Designing a minibinder against a DjlA domain protein

The target is a bacterial co-chaperone DjlA N-terminal domain-containing protein.

Target sequence: MVRVADLLALVSKFILKSTVELPEEKLIYYIATLKEIARMGGVSVKEQNFTNYLESSLGLSRELIQKADQLVNEKSLSMGELVAGIKEPEYRVCILRDAYLMARMDDKVDQSEWLALERLAGALGLSESLARKVINLVDDIIELHHEFEKLSKKSS

Starting binder, the first template: SEEEIERLRQKLELLQGMVEFAREEAEETDDPEELEIVLAYVEALLEAEAFRRVEEFFAAIGGPDAEAAKQARRDMEELAAYIRRKLS

Backbone model:
Amino acid sequence: MVRVADLLALVSKFILKSTVELPEEKLIYYIATLKEIARMGGVSVKEQNFTNYLESSLGLSRELIQKADQLVNEKSLSMGELVAGIKEPEYRVCILRDAYLMARMDDKVDQSEWLALERLAGALGLSESLARKVINLVDDIIELHHEFEKLSKKSS
Amino acid sequence: SEEEIERLRQKLELLQGMVEFAREEAEETDDPEELEIVLAYVEALLEAEAFRRVEEFFAAIGGPDAEAAKQARRDMEELAAYIRRKLS
Repeated sequence: MVRVADLLALVSKFILKSTVELPEEKLIYYIATLKEIARMGGVSVKEQNFTNYLESSLGLSRELIQKADQLVNEKSLSMGELVAGIKEPEYRVCILRDAYLMARMDDKVDQSEWLALERLAGALGLSESLARKVINLVDDIIELHHEFEKLSKKSS
Repeated sequence: SEEEIERLRQKLELLQGMVEFAREEAEETDDPEELEIVLAYVEALLEAEAFRRVEEFFAAIGGPDAEAAKQARRDMEELAAYIRRKLS
């Protein structure tokens, strides 16, 4: 029997498939950026679960995860410094996508989270039009996720 | 408005990407359990209200977007049939 969790896992895999493989050095900064956004907006259990999920789904080693934690906790890098080495537009779009998806795990994006996301988009050099497309994409995926959850209720 | 139309085109693009992803998943496995999950995913896309609303809107105004929406539905139906044959 196909479970709703299996459907949701495929949606997540679809999201991650659009993430182009980064060299290990750049993945450290990718994850550190997401963790810094979580810190700026106030760390929640759901946001921590999202970063744990992403780290697992990308197959990141414990050593790589620890290096990303060190960047966030020990080096006080600006948002611009965190993303400086990730210049390719496709990766920069993925960073914003994942940051917004993480912020939406709490259902509502509060003022501090919006400010952090706006600073991130600025640091990434994304146009307002492109950033809006990214936001819309995540909103659409979340809407679909809710429709899949409704299928679970009908089945039970 | 033009902004609303562009928003709906973006949703259609998302659907097209999800169908392509599902096709790749179905082609990469012969495991019946995995194929049943992909089939359920495609069937969920066929019934998703968000995408049905997009299809209805473009059908009403016609043109290239209406044809693109019809093709996406046909692609999903053909993919479901392909998966069922692979499972049989």

All structures and binding effects here are computed estimates, and only experiments could confirm them.

1. Claim: the L46R mutant is predicted to bind better than the template. Agree or disagree? Result: agree, it is predicted to bind better. Neither leucine nor arginine at this spot in binder helix 2 keeps a steady contact with the target, so contacts do not explain the gain. L46R joins the template.

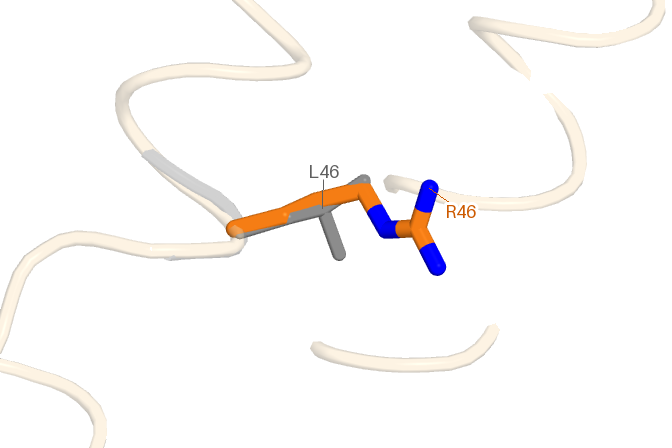
L46R has no target residue near enough to draw; close-ups show the old side chain in gray, the new in orange and target residues in blue. These views use one predicted model apiece and draw its polar contacts as dashes; some don't hold up in repeat predictions, and the text doesn't count them.

2. Does K11H leave predicted binding unchanged? Result: no, predicted binding drops sharply. In binder helix 1, K11 lies against target D140 and forms a salt bridge with target E143. The mutant cannot be placed reliably on the target, perhaps because histidine, shorter and mostly neutral, is a poor partner for these acids. The template keeps K11.

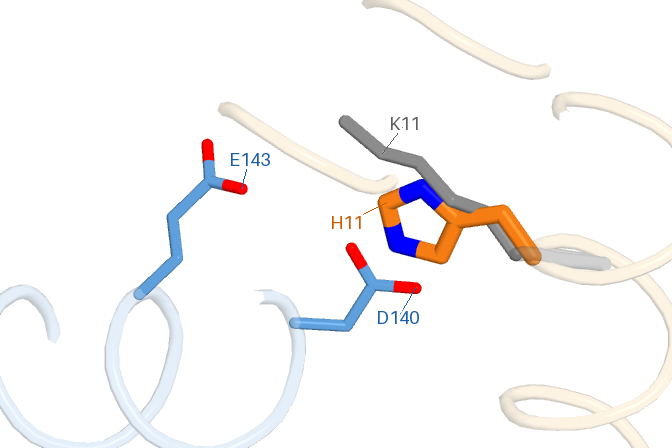
K11H is laid onto the earlier design's pose, beside target D140 and E143.

3. After E25P, is the binder expected to attach better than before? Result: no, it is expected to attach far less well. Binder E25, in helix 1, pairs with the opposite charge of target K13. Proline removes the negative charge and tends to break helices, either of which could explain why no dependable binding position emerges. E25 stays.

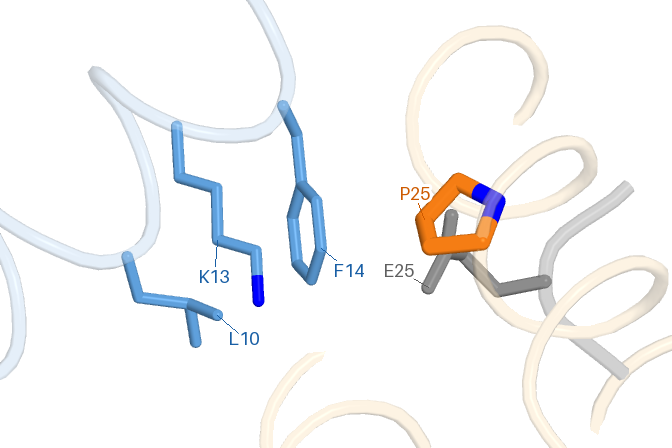
E25P is shown with target L10, K13 and F14.

4. Will G17D+Y41I let the binder engage the target more strongly in the model? Result: no, much less strongly. Binder G17 in helix 1 grazes target F14, while Y41 in helix 2 rests on target L10. The mutant's placement is uncertain. A charge beside a nonpolar ring or the loss of an aromatic side chain could be responsible, but the effects cannot be separated. Neither swap is kept.

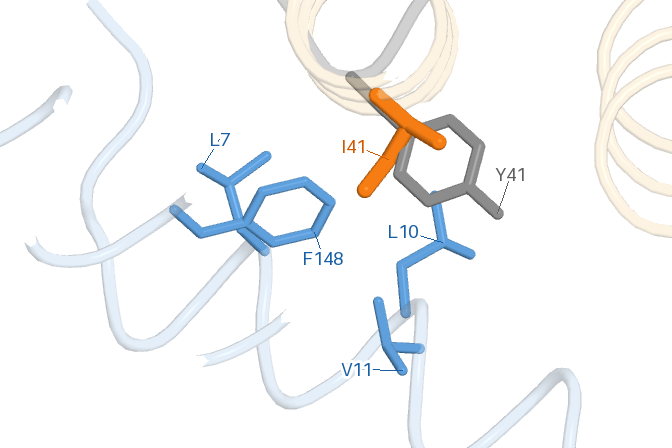
Y41I is shown with target L7, L10, V11 and F148.

5. Claim: the R7E mutant is predicted to bind better than the template. Agree or disagree? Result: disagree; it is predicted to bind far worse. Binder R7, in helix 1, leans on target N136 and makes a salt bridge with target D140. Glutamate probably turns that attraction into repulsion, and the model offers no trustworthy arrangement of the pair. R7 remains.

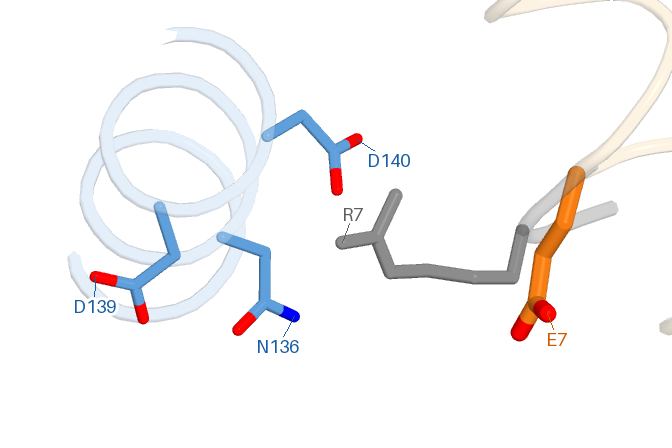
R7E is shown with target N136, D139 and D140.

6. Does F21I leave computed binding unchanged? Result: no, computed binding falls steeply. Binder F21, in helix 1, nestles among target L10, K13 and F14, whereas the mutant has no clear seat on the target. Isoleucine is also nonpolar, so the size and flat shape of the ring seem to matter. The template retains F21.

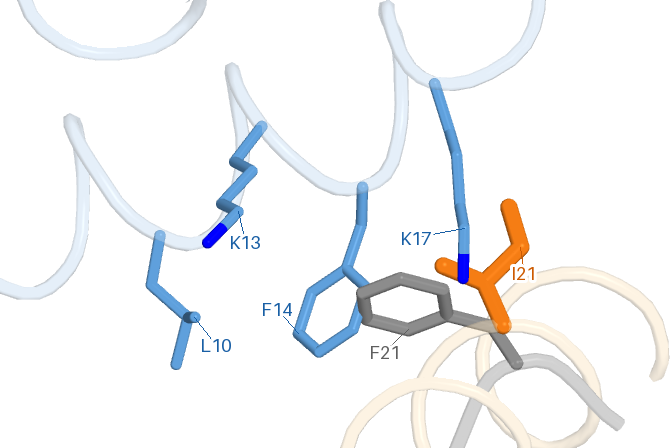
F21I is shown with target L10, K13, F14 and K17.

7. After R7T, is the binder expected to attach better than before? Result: no, it is expected to attach much less well. Threonine loses the arginine's hold on target N136 and D140. Binder K11 picks up a salt bridge to target D140, but that does not compensate. Since neutral and acidic replacements both suffer, position 7 appears to need a long, positive side chain. The swap is dropped.

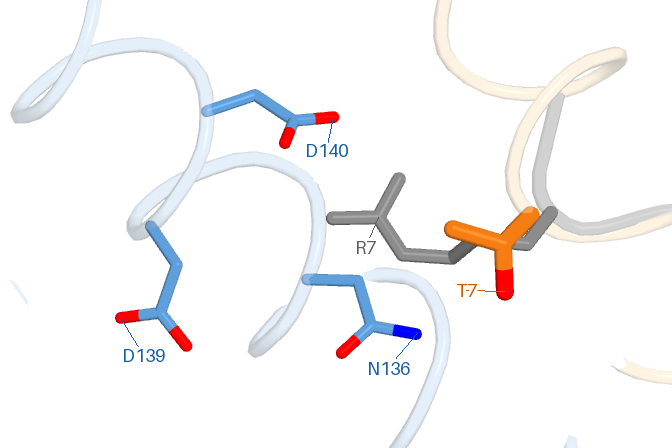
R7T is shown with target N136, D139 and D140.

8. Will A50F let the binder engage the target more strongly in the model? Result: yes, more strongly. Binder A50, in helix 3, touches target E143 and hydrogen-bonds through its backbone to target E147. Phenylalanine preserves this and also reaches target D140 and L144, plausibly filling space that alanine leaves empty. Elsewhere, binder L45 gains contact with target F148, while binder K11 loses its salt bridge to target E143. A50F joins the template.

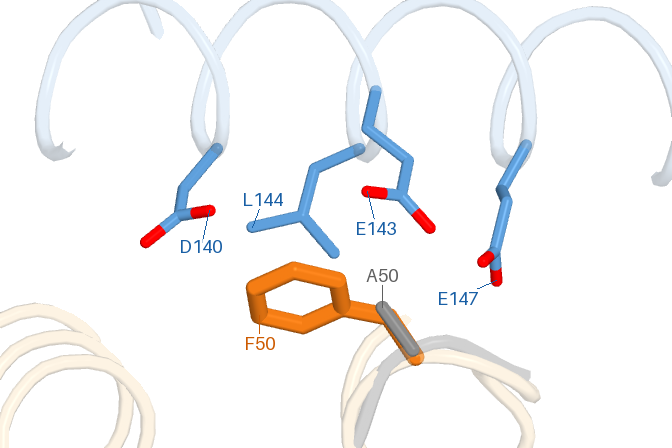
A50F is shown with target D140, E143, L144 and E147.

9. Claim: the V38Y mutant is predicted to bind better than the template. Agree or disagree? Result: disagree; it is predicted to bind far worse. Binder V38, in helix 2, only brushes target L10. With tyrosine there, the complex cannot be modelled with confidence, which may mean there is no room for so bulky a ring. V38 stays.

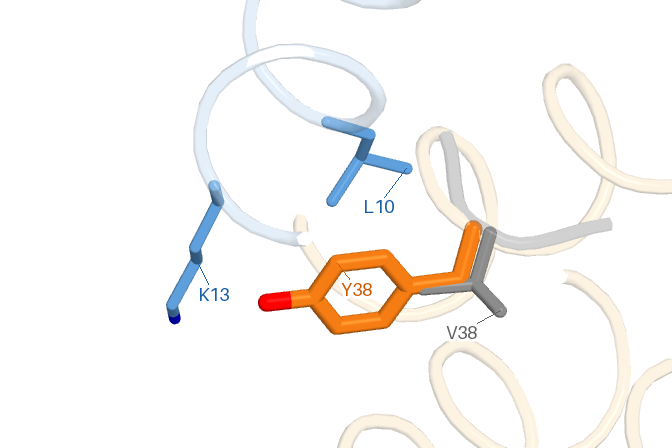
V38Y is laid onto the earlier design's pose, beside target L10 and K13.

10. Does Y41Q leave predicted binding unchanged? Result: no, predicted binding goes down. In the current template, Y41 covers target L7, L10, V11 and F148, of which glutamine retains only L10. Binder I37 and A40 also lose touch with target V2. This greasy patch likely suits an aromatic ring better than a polar amide. Y41 is retained.

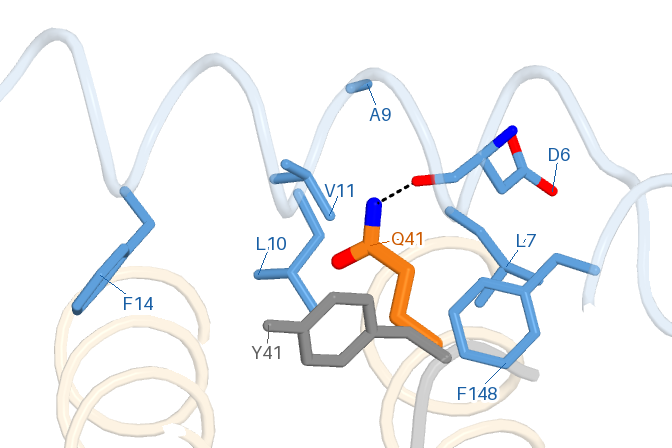
Y41Q is shown with target residues including L7, L10, V11 and F148.

11. After L14A, is the binder expected to attach better than before? Result: no, it is expected to attach far less well. Binder L14, in helix 1, fits among target F14, L137, D140, I141 and L144. Alanine merely skims target D140, and the binder sits differently, suggesting that leucine anchors it in this mostly nonpolar site. The template keeps L14.

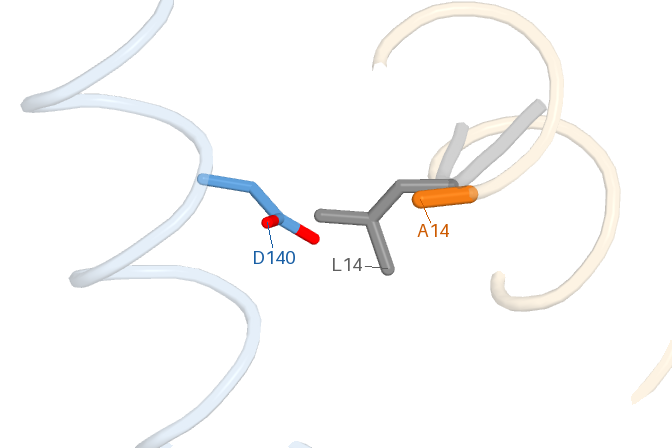
L14A is shown near target D140, with the old binder laid onto the new pose.

12. Will K11R+A48S let the binder engage the target more strongly in the model? Result: yes, more strongly. In the template, K11 only rests against target D140; arginine keeps that contact and adds salt bridges to target D140 and E143. Binder loop residue 48 lightly touches target L144 and E147 both before and after, and binder F51 loses contact with target L144. The charge pairing is a plausible cause, though neither swap is tested alone. Both enter the template.

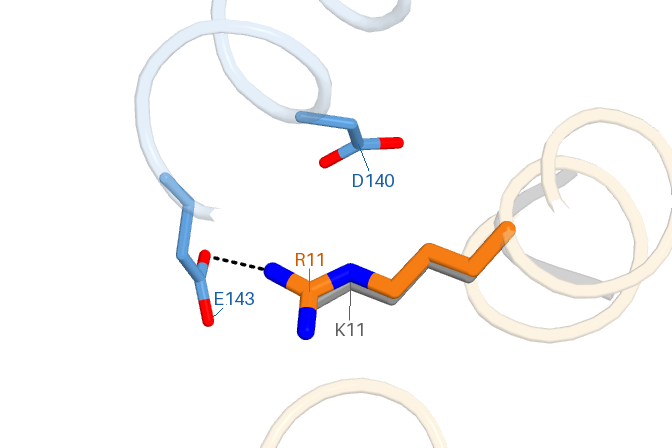
K11R is shown with target D140 and E143.

13. Claim: the R11K+M18F mutant is predicted to bind better than the template. Agree or disagree? Result: disagree; it is predicted to bind worse. Lysine maintains the salt bridges to target D140 and E143 but loses the close packing against D140. In binder helix 1, F18 meets target F14 and L144 just as M18 does, while binder Y41 loses contact with target V11. This mutant cannot show how much each swap contributes, and neither is kept.

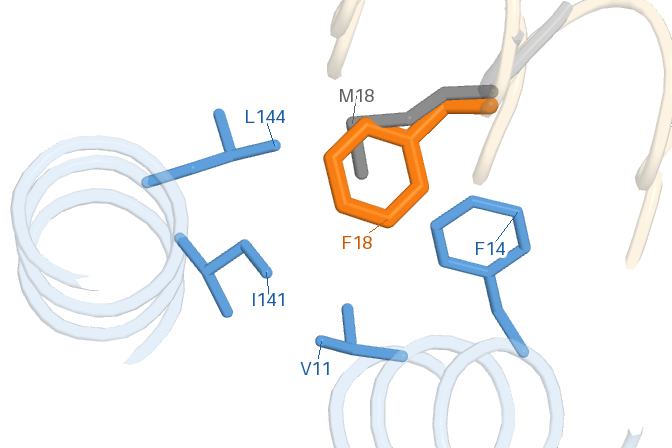
M18F is shown with target V11, F14, I141 and L144.

14. Does M18F+Y41F leave computed binding unchanged? Result: yes, computed binding is about the same. Binder F18 keeps target F14 and L144 and adds V11. Binder F41 gives up target V11, gains L7 and holds L10 and F148. The rings seem to share out much the same nonpolar surface in a different way. The template stays as it is.

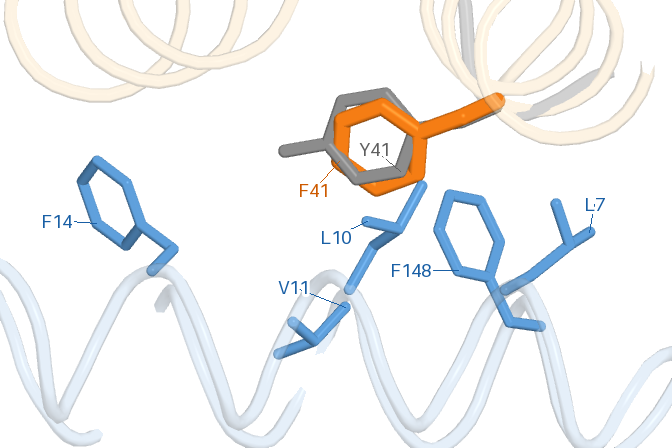
Y41F is shown with target L7, L10, V11, F14 and F148.

15. After M18F alone, is the binder expected to attach better than before? Result: no, it is expected to attach far less well. Binder F18 still lies on target F14 and L144, but binder Y41 again loses target V11. Comparison with the previous mutant suggests that F18 crowds the tyrosine and that removing its hydroxyl relieves the strain. The milder loss with R11K+M18F has no clear explanation in the contacts, and cautions against assuming that arginine always beats lysine at binder position 11. M18 stays.

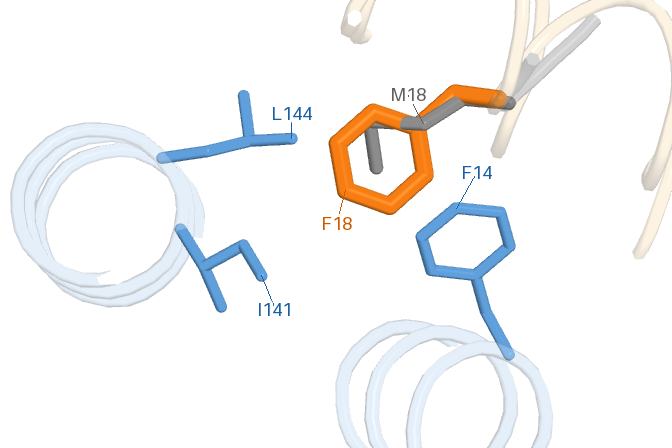
M18F is shown with target F14, I141 and L144.

The best design is mutant 12, which carries K11R+L46R+A48S+A50F. It is predicted to bind far better than the starting binder, and its interface is modelled with confidence.

Final sequence: SEEEIERLRQRLELLQGMVEFAREEAEETDDPEELEIVLAYVEALRESEFFRRVEEFFAAIGGPDAEAAKQARRDMEELAAYIRRKLS

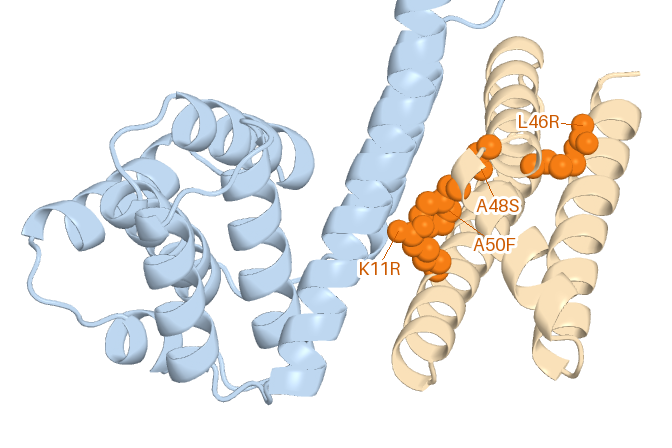
The whole final complex shows the target in pale blue, the binder in pale orange and side chains that differ from the start as orange spheres.

Against this target, the predictions favor a nonpolar core bordered by complementary charges. In the core, they favor leucine at binder position 14, flexible methionine at 18 and aromatic rings at 21, 41 and 50, together covering target L10, V11, F14, L137, I141, L144 and F148. At the edges, they favor long, positive side chains at binder positions 7 and 11, facing target D140 and E143, and a helix-compatible residue such as glutamate at binder position 25, facing target K13. Binder R46 is also favored, for no evident interface reason.

The predictions disfavor removing those binder charges, putting proline in helix 1, shrinking L14 or F21, replacing the ring at 41 with a polar amide, and placing a bulky ring at 38. Phenylalanine at 18 is tolerated only alongside phenylalanine at 41, so those binder positions are best chosen together.